# A helical minibinder against SUFU

The target was Suppressor of fused protein (SUFU) from Halomonas cupida: MEKNSIYSGLMSHVDTFWPSEKKEVFSWEKGGIKSILPDFRVLRISPGKQGEPWVYLTLGAWEVDNNLPFRQEFLIISPYESPRHIETLAMLSSYYSGTANLSTGSCVNIGREWLEGATCTHLLISLPYPYGPELENYNSSQISVKYRWLLPIHSSEKDFLDKYGLEELEKRFDKNEMDYLDPLRASVVIE

The starting design was a 63-residue minibinder: MTKREKAMEKLVDFFVDDSIQAYENAGDLDYIEEDLRETLREHYNNQFKEDEKLVSFAEKFGL

This is the structural model for those sequences.
């Protein structure tokens, strides 16, 4: 695999979905994630117009060998800009490098609110439903990469996930028209 | 200190350093670094206190 061509291909894939939006790159200089994924960076996509979300994507998590027929990249979709999203993606990608065990349906307790002033404290590894399978799937002659959405959920929703599984939680999200951009959204499993 | 406690300490330092760099990269400079580091240490200790894979992570990356 030729790394530069894979990175360029992934960037072009992202450009297809956000062709006009401002994109900024954040990288690490030394220590931490630099020592395990030296080419890792975070891409921040500013909304193209009012009402559209901020999108943060990893670029380099694909280098983790996860023993699957595809590699993974991760994204966060947010109602506003925050350095916390850059921090979270670096932490999660380092954790992913060490464990390789962040498949769809996995849930990470991030130990605090995903956004300042928000309530959700867990990230569900989910399919990127807001953008669909065309964003999810990048395929080239060198590599297959799947984008995974880090969906903020409540600890009560994590408990439900553990007891009933991902499919049942997703049915609850659909039934309640869960607003993933509302930082104060209610849990869908409160009775 | 136990093996797990040593791994926790090194892992927390690892992530705190990355977090500080994330804030610097984003241009968020309205903080006292020592206070932010203390907050982040508490945060990552809380996040990982029951994570069974910490020792494996530390060993894999030579922490």
């Amino acid at each position: 695999m030729e790394k530069n061509s894979i990175y360029s291909g992934l960037m072009s894939h992202v450009d297809t979905f956000w062709p006009s939006e401002k994109k900024e790159v954040f990288s690490w200089e030394k220590g931490g994630i630099k020592s395990i994924l030296p080419d890792f960076r975070v891409l921040r996509i500013s909304p193209g117009k009012q009402g559209e979300p901020w999108v943060y994507l990893t670029l380099g998590a694909w280098e983790v060998d996860n023993n699957l027929p595809f590699r993974q990249e991760f994204l966060i979709i947010s109602p506003y800009e925050s350095p916390r999203h850059i921090e979270t993606l670096a932490m999660l990608s380092s954790y992913y490098s060490g464990t390789a065990n962040l498949s769809t349906g996995s849930c990470v307790n991030i130990g605090r609110e995903w956004l300042e002033g928000a309530t959700c404290t867990h990230l569900l590894i989910s399919l990127p439903y807001p953008y669909g399978p065309e964003l999810e799937n990048y395929n080239s002659s060198q590599i297959s990469v799947k984008y995974r959405w880090l969906l903020p959920i409540h600890s009560s929703e994590k408990d439900f996930l553990d007891k009933y599984g991902l499919e049942e939680l997703e049915k609850r999200f659909d039934k309640n028209e869960m607003d993933y951009l509302d930082p104060l959204r209610a849990s869908v499993v409160i009775e | 200190m136990t093996k797990r406690e040593k791994a926790m300490e090194k892992l927390v330092d690892f992530f705190v350093d990355d977090s500080i760099q994330a804030y610097e990269n984003a241009g968020d400079l309205d903080y006292i670094e020592e206070d932010l580091r203390e907050t982040l240490r508490e945060h990552y200790n809380n996040q990982f206190k029951e994570d069974e894979k910490l020792v494996s992570f530390a060993e894999k990356f030579g922490l």

The site comprised an exposed stretch of the target from Phe26 to Ile36, a helical face from Pro83 to Thr99, and a strand and loop from Val108 to Arg112. The binder's helix 1 lay between the target's Trp28 and Glu87, helix 2 reached Met91 and Ile110, and helix 3 covered Tyr95 and Gly98.

Nothing was measured at the bench: the structures were computed, and each effect was called from a model's assessment of the interface. Every variant was made from the working design, the best binder up to that point, and compared with it.

## The Trp28 loop and its surroundings

D18K/Q21F/F61T was predicted to bind far more weakly. The binder's Asp18 and Gln21 had hydrogen-bonded to the target's backbone, the former at Trp28 and Ile33, the latter at Glu29 and Lys30, while its Phe61 rested against the target's Ile36, Ser97 and Gly98. The variant could not be placed reliably. Charge reversal, a lost amide and a lost aromatic ring could each have contributed.

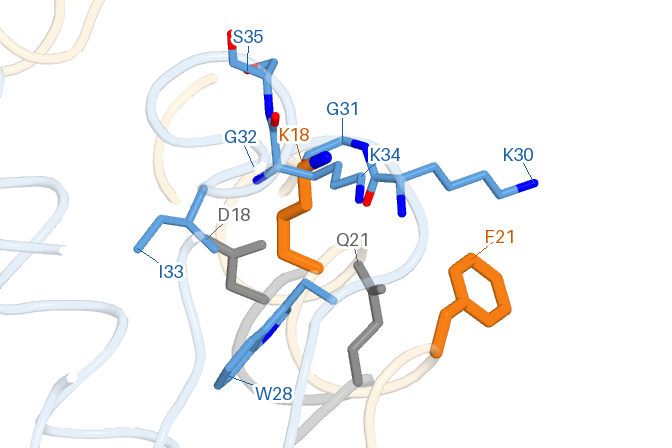
D18K and Q21F are laid onto the earlier pose near the target's Trp28, Lys30 and Ile33, with old side chains gray, new ones orange and target residues blue. These views use one predicted model apiece and draw its polar contacts as dashes; the text goes by what most predictions agree on, which may be fewer bonds.

A22L was computed to be about neutral and was not retained. The binder's Ala22 had touched the target's Ile86 and Glu87, whereas leucine touched Pro83 and Ile86. Nearby, the binder's Asn25 lost its hydrogen bond to the backbone of the target's Ser27. The larger side chain apparently fitted, but traded contacts without net benefit.

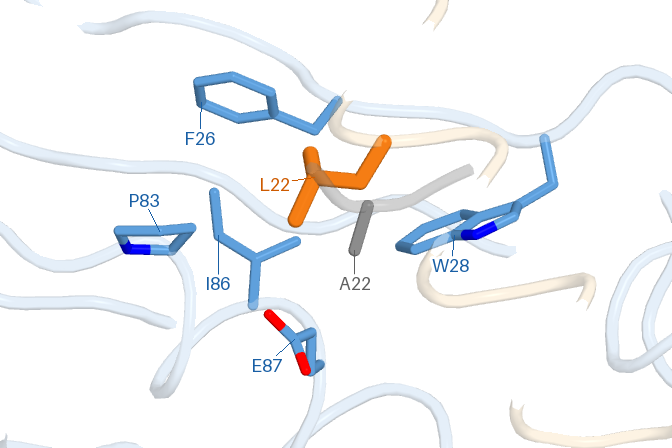
A22L is shown with the target's Pro83, Ile86 and Glu87.

N25S/D51G brought a large predicted loss. The binder's Asn25 had bonded to the backbone of the target's Ser27, and its Asp51 to Tyr95. Serine has a shorter reach, and glycine removes the side chain while loosening a helix. No dependable binding mode emerged, and the two effects could not be separated.

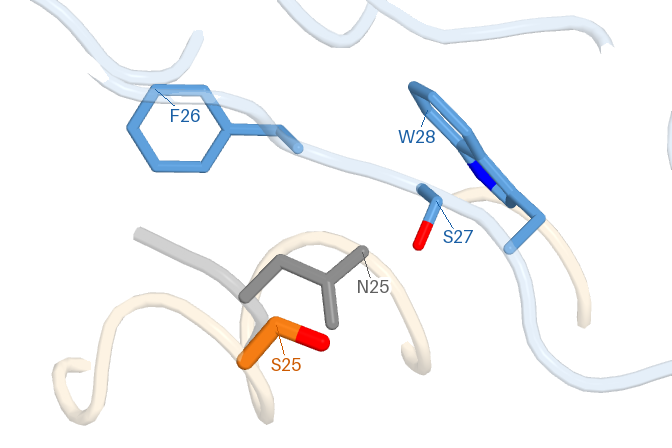
N25S is laid onto the earlier pose beside the target's Phe26, Ser27 and Trp28.

## Helix 1 against the target's helical face

F15R/S19K was predicted to destabilize the complex severely. The binder's Phe15 had lain against the target's Met91 and Ser94, and its Ser19 had hydrogen-bonded to Glu87. Lysine might seem a natural partner for that glutamate, but the model found no convincing arrangement. Two long, charged side chains were probably hard to fit where a ring and a small hydroxyl had been.

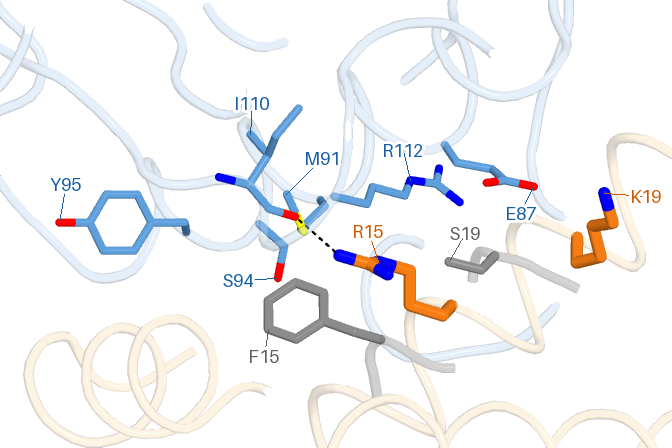
F15R and S19K are shown with the target's Glu87, Met91 and Ser94.

A22P/K53M was computed to be strongly unfavorable. The binder's Ala22 had sat against the target's Ile86 and Glu87, and its Lys53 against Thr99; the variant's position was left uncertain. Proline lacks the backbone NH that a helix needs, making disruption of helix 1 a plausible cause, although K53M was not tested separately.

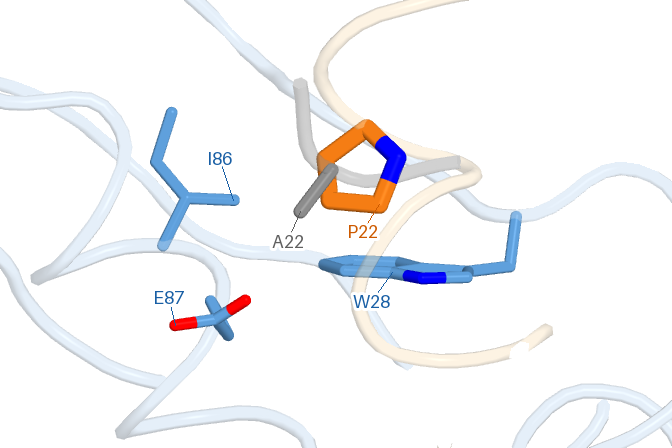
A22P is laid onto the earlier pose near the target's Trp28, Ile86 and Glu87.

For S19H/A22F, the prediction was much weaker binding. The binder's His19 kept no consistent contact in place of the serine's bond to the target's Glu87, and its Phe22 only grazed Trp28 and Glu87. The binder shifted, losing the backbone hydrogen bond from its Asp18 to the target's Trp28. Together, the two rings seem to have been too bulky for this close approach.

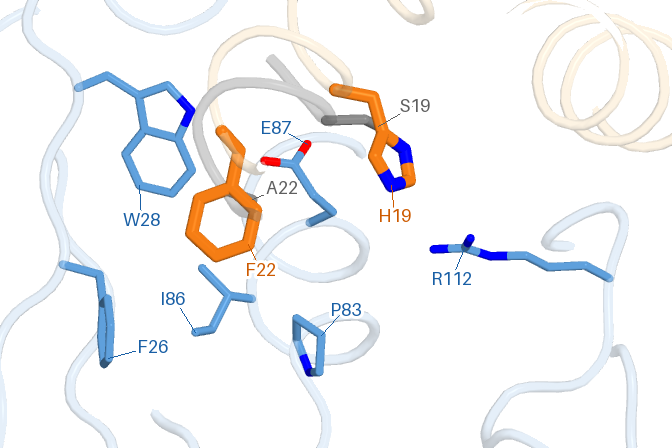
S19H and A22F are shown with the target's Trp28, Ile86 and Glu87.

D18Y/Q47M was predicted to diminish binding sharply, and it yielded no trustworthy pose. The binder's Asp18 had bonded to the backbone of the target's Ile33, and its Gln47 had leaned on Met91 and Ile110. A carboxylate suits the exposed NH groups at the start of a helix, a role tyrosine would fill poorly. The methionine's share in the result remained unknown.

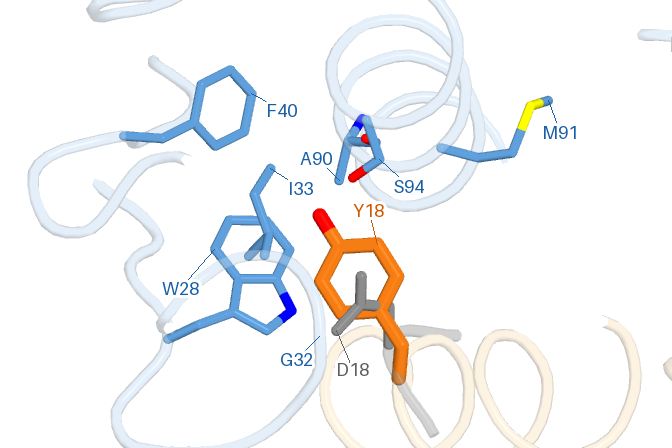
D18Y is shown with the target's Trp28, Gly32 and Ile33.

## The rim of the interface

D51V gave a large predicted loss on its own. The binder's Asp51 had both touched and hydrogen-bonded to the target's Tyr95, and with valine the binder had no well-defined placement. Like the glycine tried earlier, valine cannot make that side-chain bond and is a poor helix former. The cause could therefore have lain at the interface or in the binder's helix 3.

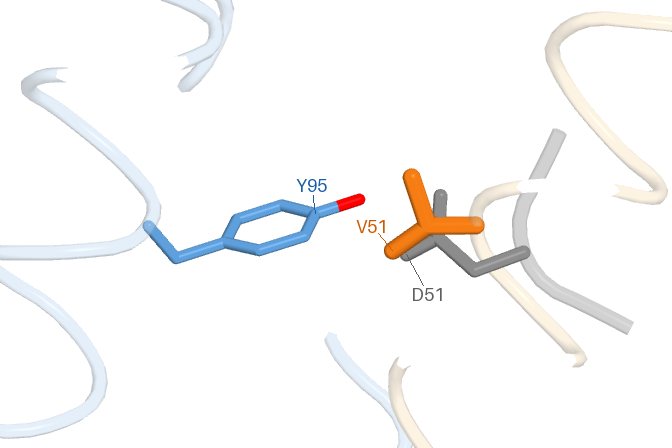
D51V is laid onto the earlier pose next to the target's Tyr95.

D28E left predicted binding essentially unchanged. In the binder's loop after helix 1, glutamate touched the target's Pro83 just as aspartate had. The charge was preserved, and the extra methylene apparently offered nothing at this edge. The starting sequence remained the working design.

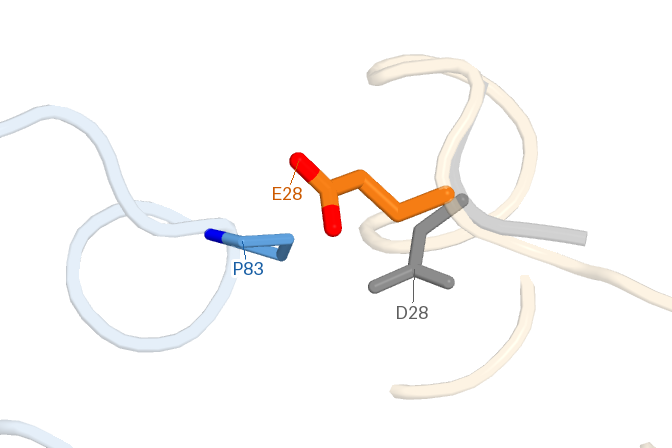
D28E is shown beside the target's Pro83.

F14V was computed to be unfavorable. The binder's Phe14 had spanned the target's Gly32, Ile36 and Ser94, whereas valine only brushed Gly32. The binder's Phe61 also lost contact with the target's Ser97 and Gly98. Hydrophobicity alone seemed insufficient: the ring probably filled space and supported neighboring packing that valine could not.

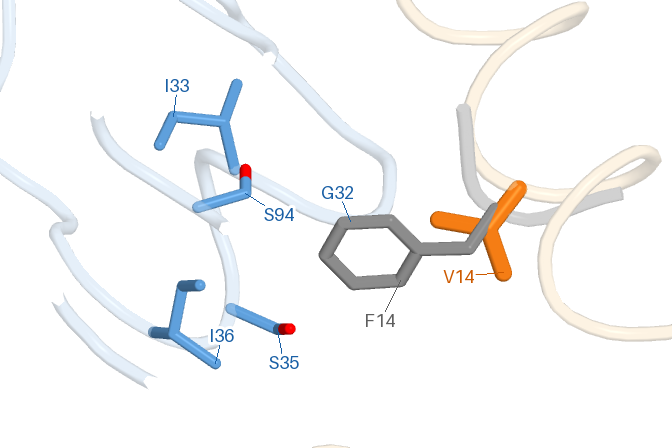
F14V is shown with the target's Gly32, Ile36 and Ser94.

A26V/F61L was predicted to bind more tightly and became the working design. The binder's Val26 kept alanine's contact with the target's Pro83 and added the target's Phe26, while the binder's Leu29 also reached Pro83. Its Leu61 held the target's Ile36 but gave up Ser97 and Gly98. Better nonpolar packing near Pro83 may have outweighed those losses, though neither mutation was isolated. The binder's Asp51 also let go of the target's Tyr95, so that bond was dispensable here.

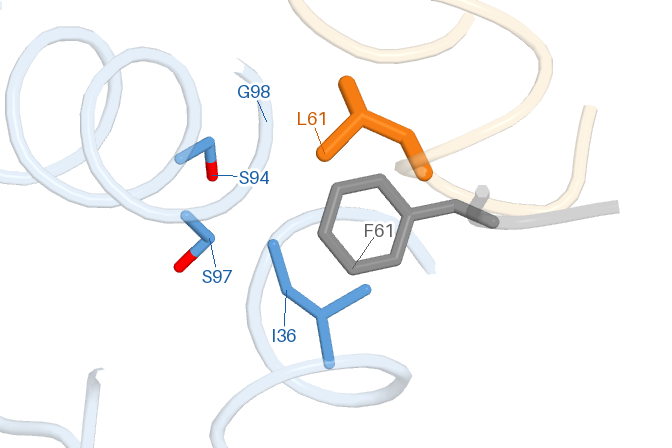
F61L is shown with the target's Ile36, Ser97 and Gly98.

## Helices 2 and 3 around Tyr95

Y44W was predicted to stabilize the complex and was carried forward. The binder's Tyr44 had rested on the target's Met91, but tryptophan lay against Tyr95, and the pose shifted. The binder's Phe14 gained a backbone-to-backbone hydrogen bond with the target's Gly32 and a contact with Ser35, while leaving Ser94. Its Phe15 gained the target's Gly32 and left Met91. The broad indole probably suited the tyrosine, and the reseating of helix 1 may also have helped.

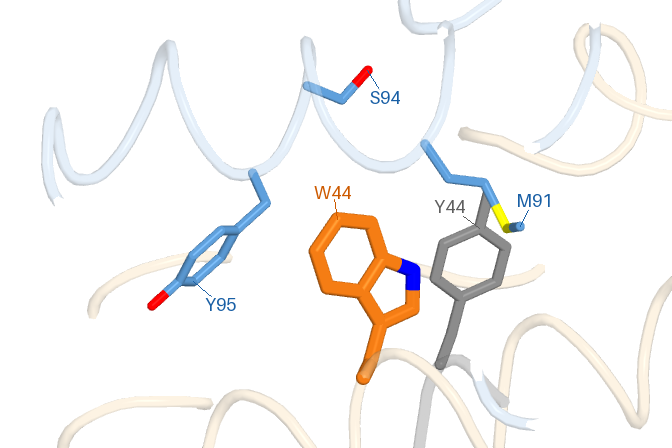
Y44W is shown with the old binder laid onto the new pose, near the target's Met91, Ser94 and Tyr95.

V26A/L61F, which restored both original residues while keeping the binder's Trp44, was computed to be highly unfavorable. Its Val26 had touched the target's Phe26 and Pro83, and its Leu61 had touched Ile36; after reversion, no reliable pose remained. Since this sequence was simply the start plus Y44W, the tryptophan's predicted benefit depended on the rest of the binder.

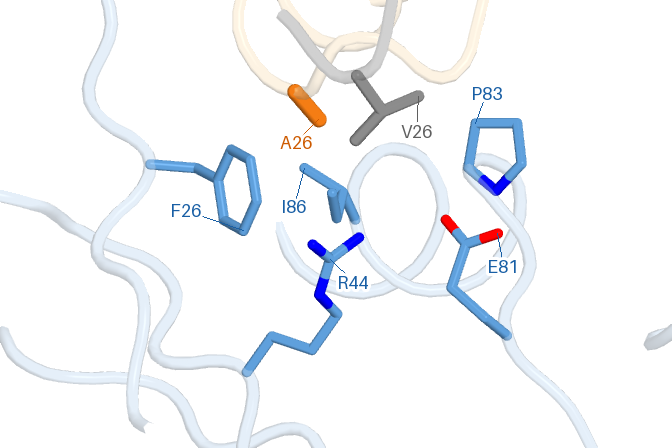
V26A is laid onto the earlier pose near the target's Phe26, Pro83 and Ile86.

With F57W came a steep predicted loss. The binder's Phe57 had lain on the target's Gly98, where the absence of a side chain lets a ring approach the helix closely. The tryptophan variant could not be positioned with any certainty. The larger ring may have crowded the interface or the binder's own core, but the contacts did not settle this.

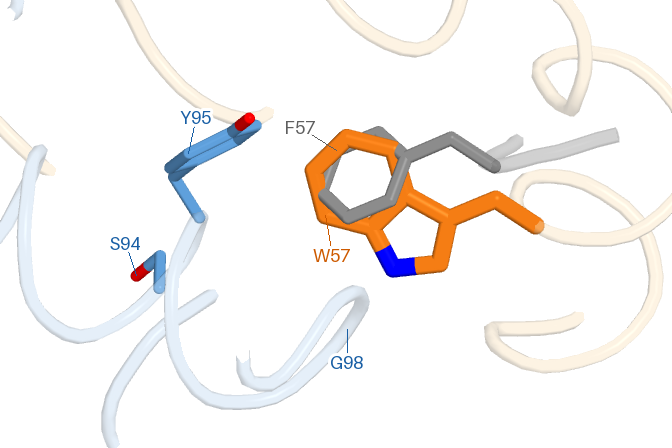
F57W is laid onto the earlier pose by the target's Ser94, Tyr95 and Gly98.

V26A/H43F/L61F was predicted to boost binding and became the working design. The binder's His43 had touched only the target's Met91, whereas Phe43 reached Met91, Tyr95, Val108 and Ile110. Its Ala26 kept the target's Pro83, its Phe61 met Ile36 and Gly98, and its Phe57 gained Tyr95 and Thr99. Because the same reversions had fared so badly without H43F, the rescue could be credited to that mutation. A nonpolar ring presumably matched this hydrophobic patch better than a polar imidazole did.

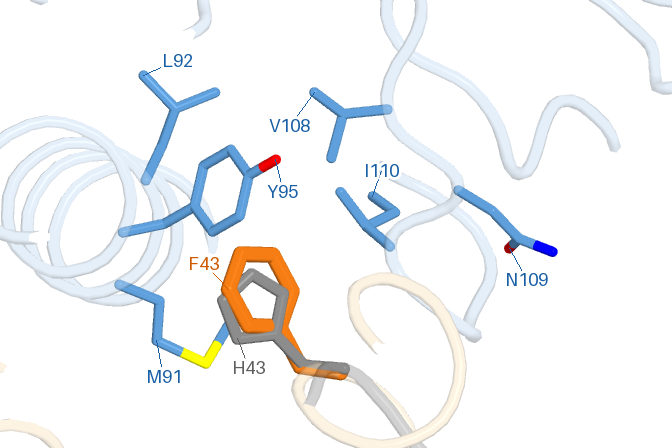
H43F is shown with the target's Met91, Tyr95, Val108 and Ile110.

## The Trp28 loop and the Ile110 patch

Q21E made no appreciable difference to predicted binding and was not adopted. Like glutamine, the binder's Glu21 lay against the target's Trp28 and hydrogen-bonded to the backbone of Glu29 and Lys30; it also packed against Glu29. Both side chains offer an acceptor oxygen at the same reach, which appeared to matter more than charge.

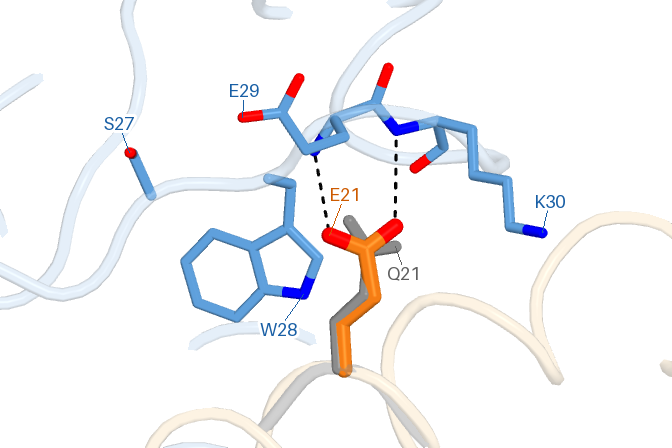
Q21E is shown with the target's Trp28, Glu29 and Lys30.

D18N/F43H was predicted to bind far more weakly, and no credible complex emerged. The binder's Asp18 had bonded to the target's backbone at Trp28, Gly32 and Ile33, and its Phe43 had covered the patch around Met91 and Ile110. Restoring histidine alone would have recreated the earlier V26A/L61F variant, already a large predicted loss. The result therefore said little about asparagine at position 18.

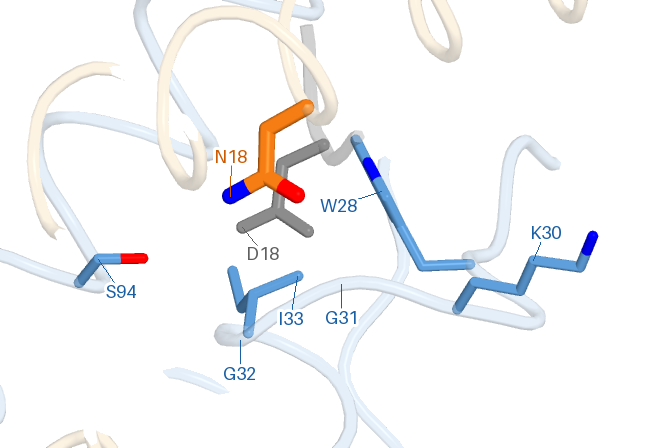
D18N is shown with the target's Trp28, Gly32 and Ile33.

## What the target wants

The best design overall was the starting sequence with H43F/Y44W: MTKREKAMEKLVDFFVDDSIQAYENAGDLDYIEEDLRETLREFWNNQFKEDEKLVSFAEKFGL

It was predicted to bind far more tightly than the start, with a confidently modelled interface.

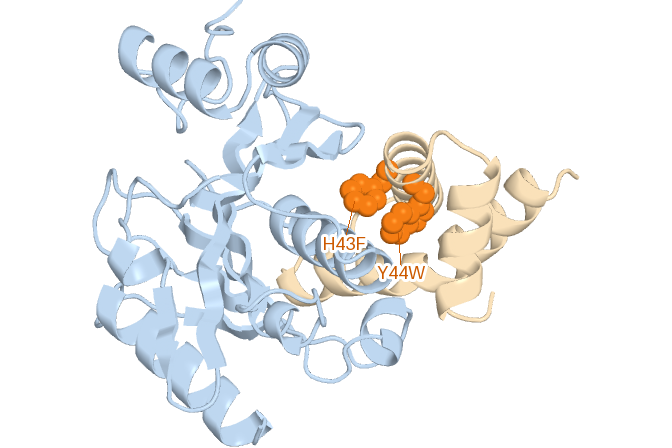
The whole final complex is shown with the target pale blue, the binder pale orange and the side chains that differ from the start as orange spheres.

The predictions favored an aromatic binder surface over the target's nonpolar patches. The binder's Phe43 covered the target's Met91, Tyr95, Val108 and Ile110, with its Trp44 alongside on Tyr95. That tryptophan was favorable in the company of either Phe43 or the Val26 and Leu61 pair. The binder's Phe14 and Phe15 covered the target's Gly32 and Ile36, and its Phe57 and Phe61 flanked Gly98. Size mattered in both directions, as valine at 14 and tryptophan at 57 were each disfavored.

The polar side of the modelled interface relied on the binder's Asp18, Gln21 and Asn25 bonding to the target's backbone between Ser27 and Ile33, and on its Ser19 and Tyr23 bonding to Glu87. Glutamate was tolerated at binder positions 21 and 28, and leucine at 22. The predictions argued against valine at 51 and, on the weaker evidence of combined mutations, against replacing Asp18, putting charge at 15, enlarging Ser19, or placing proline or phenylalanine at 22.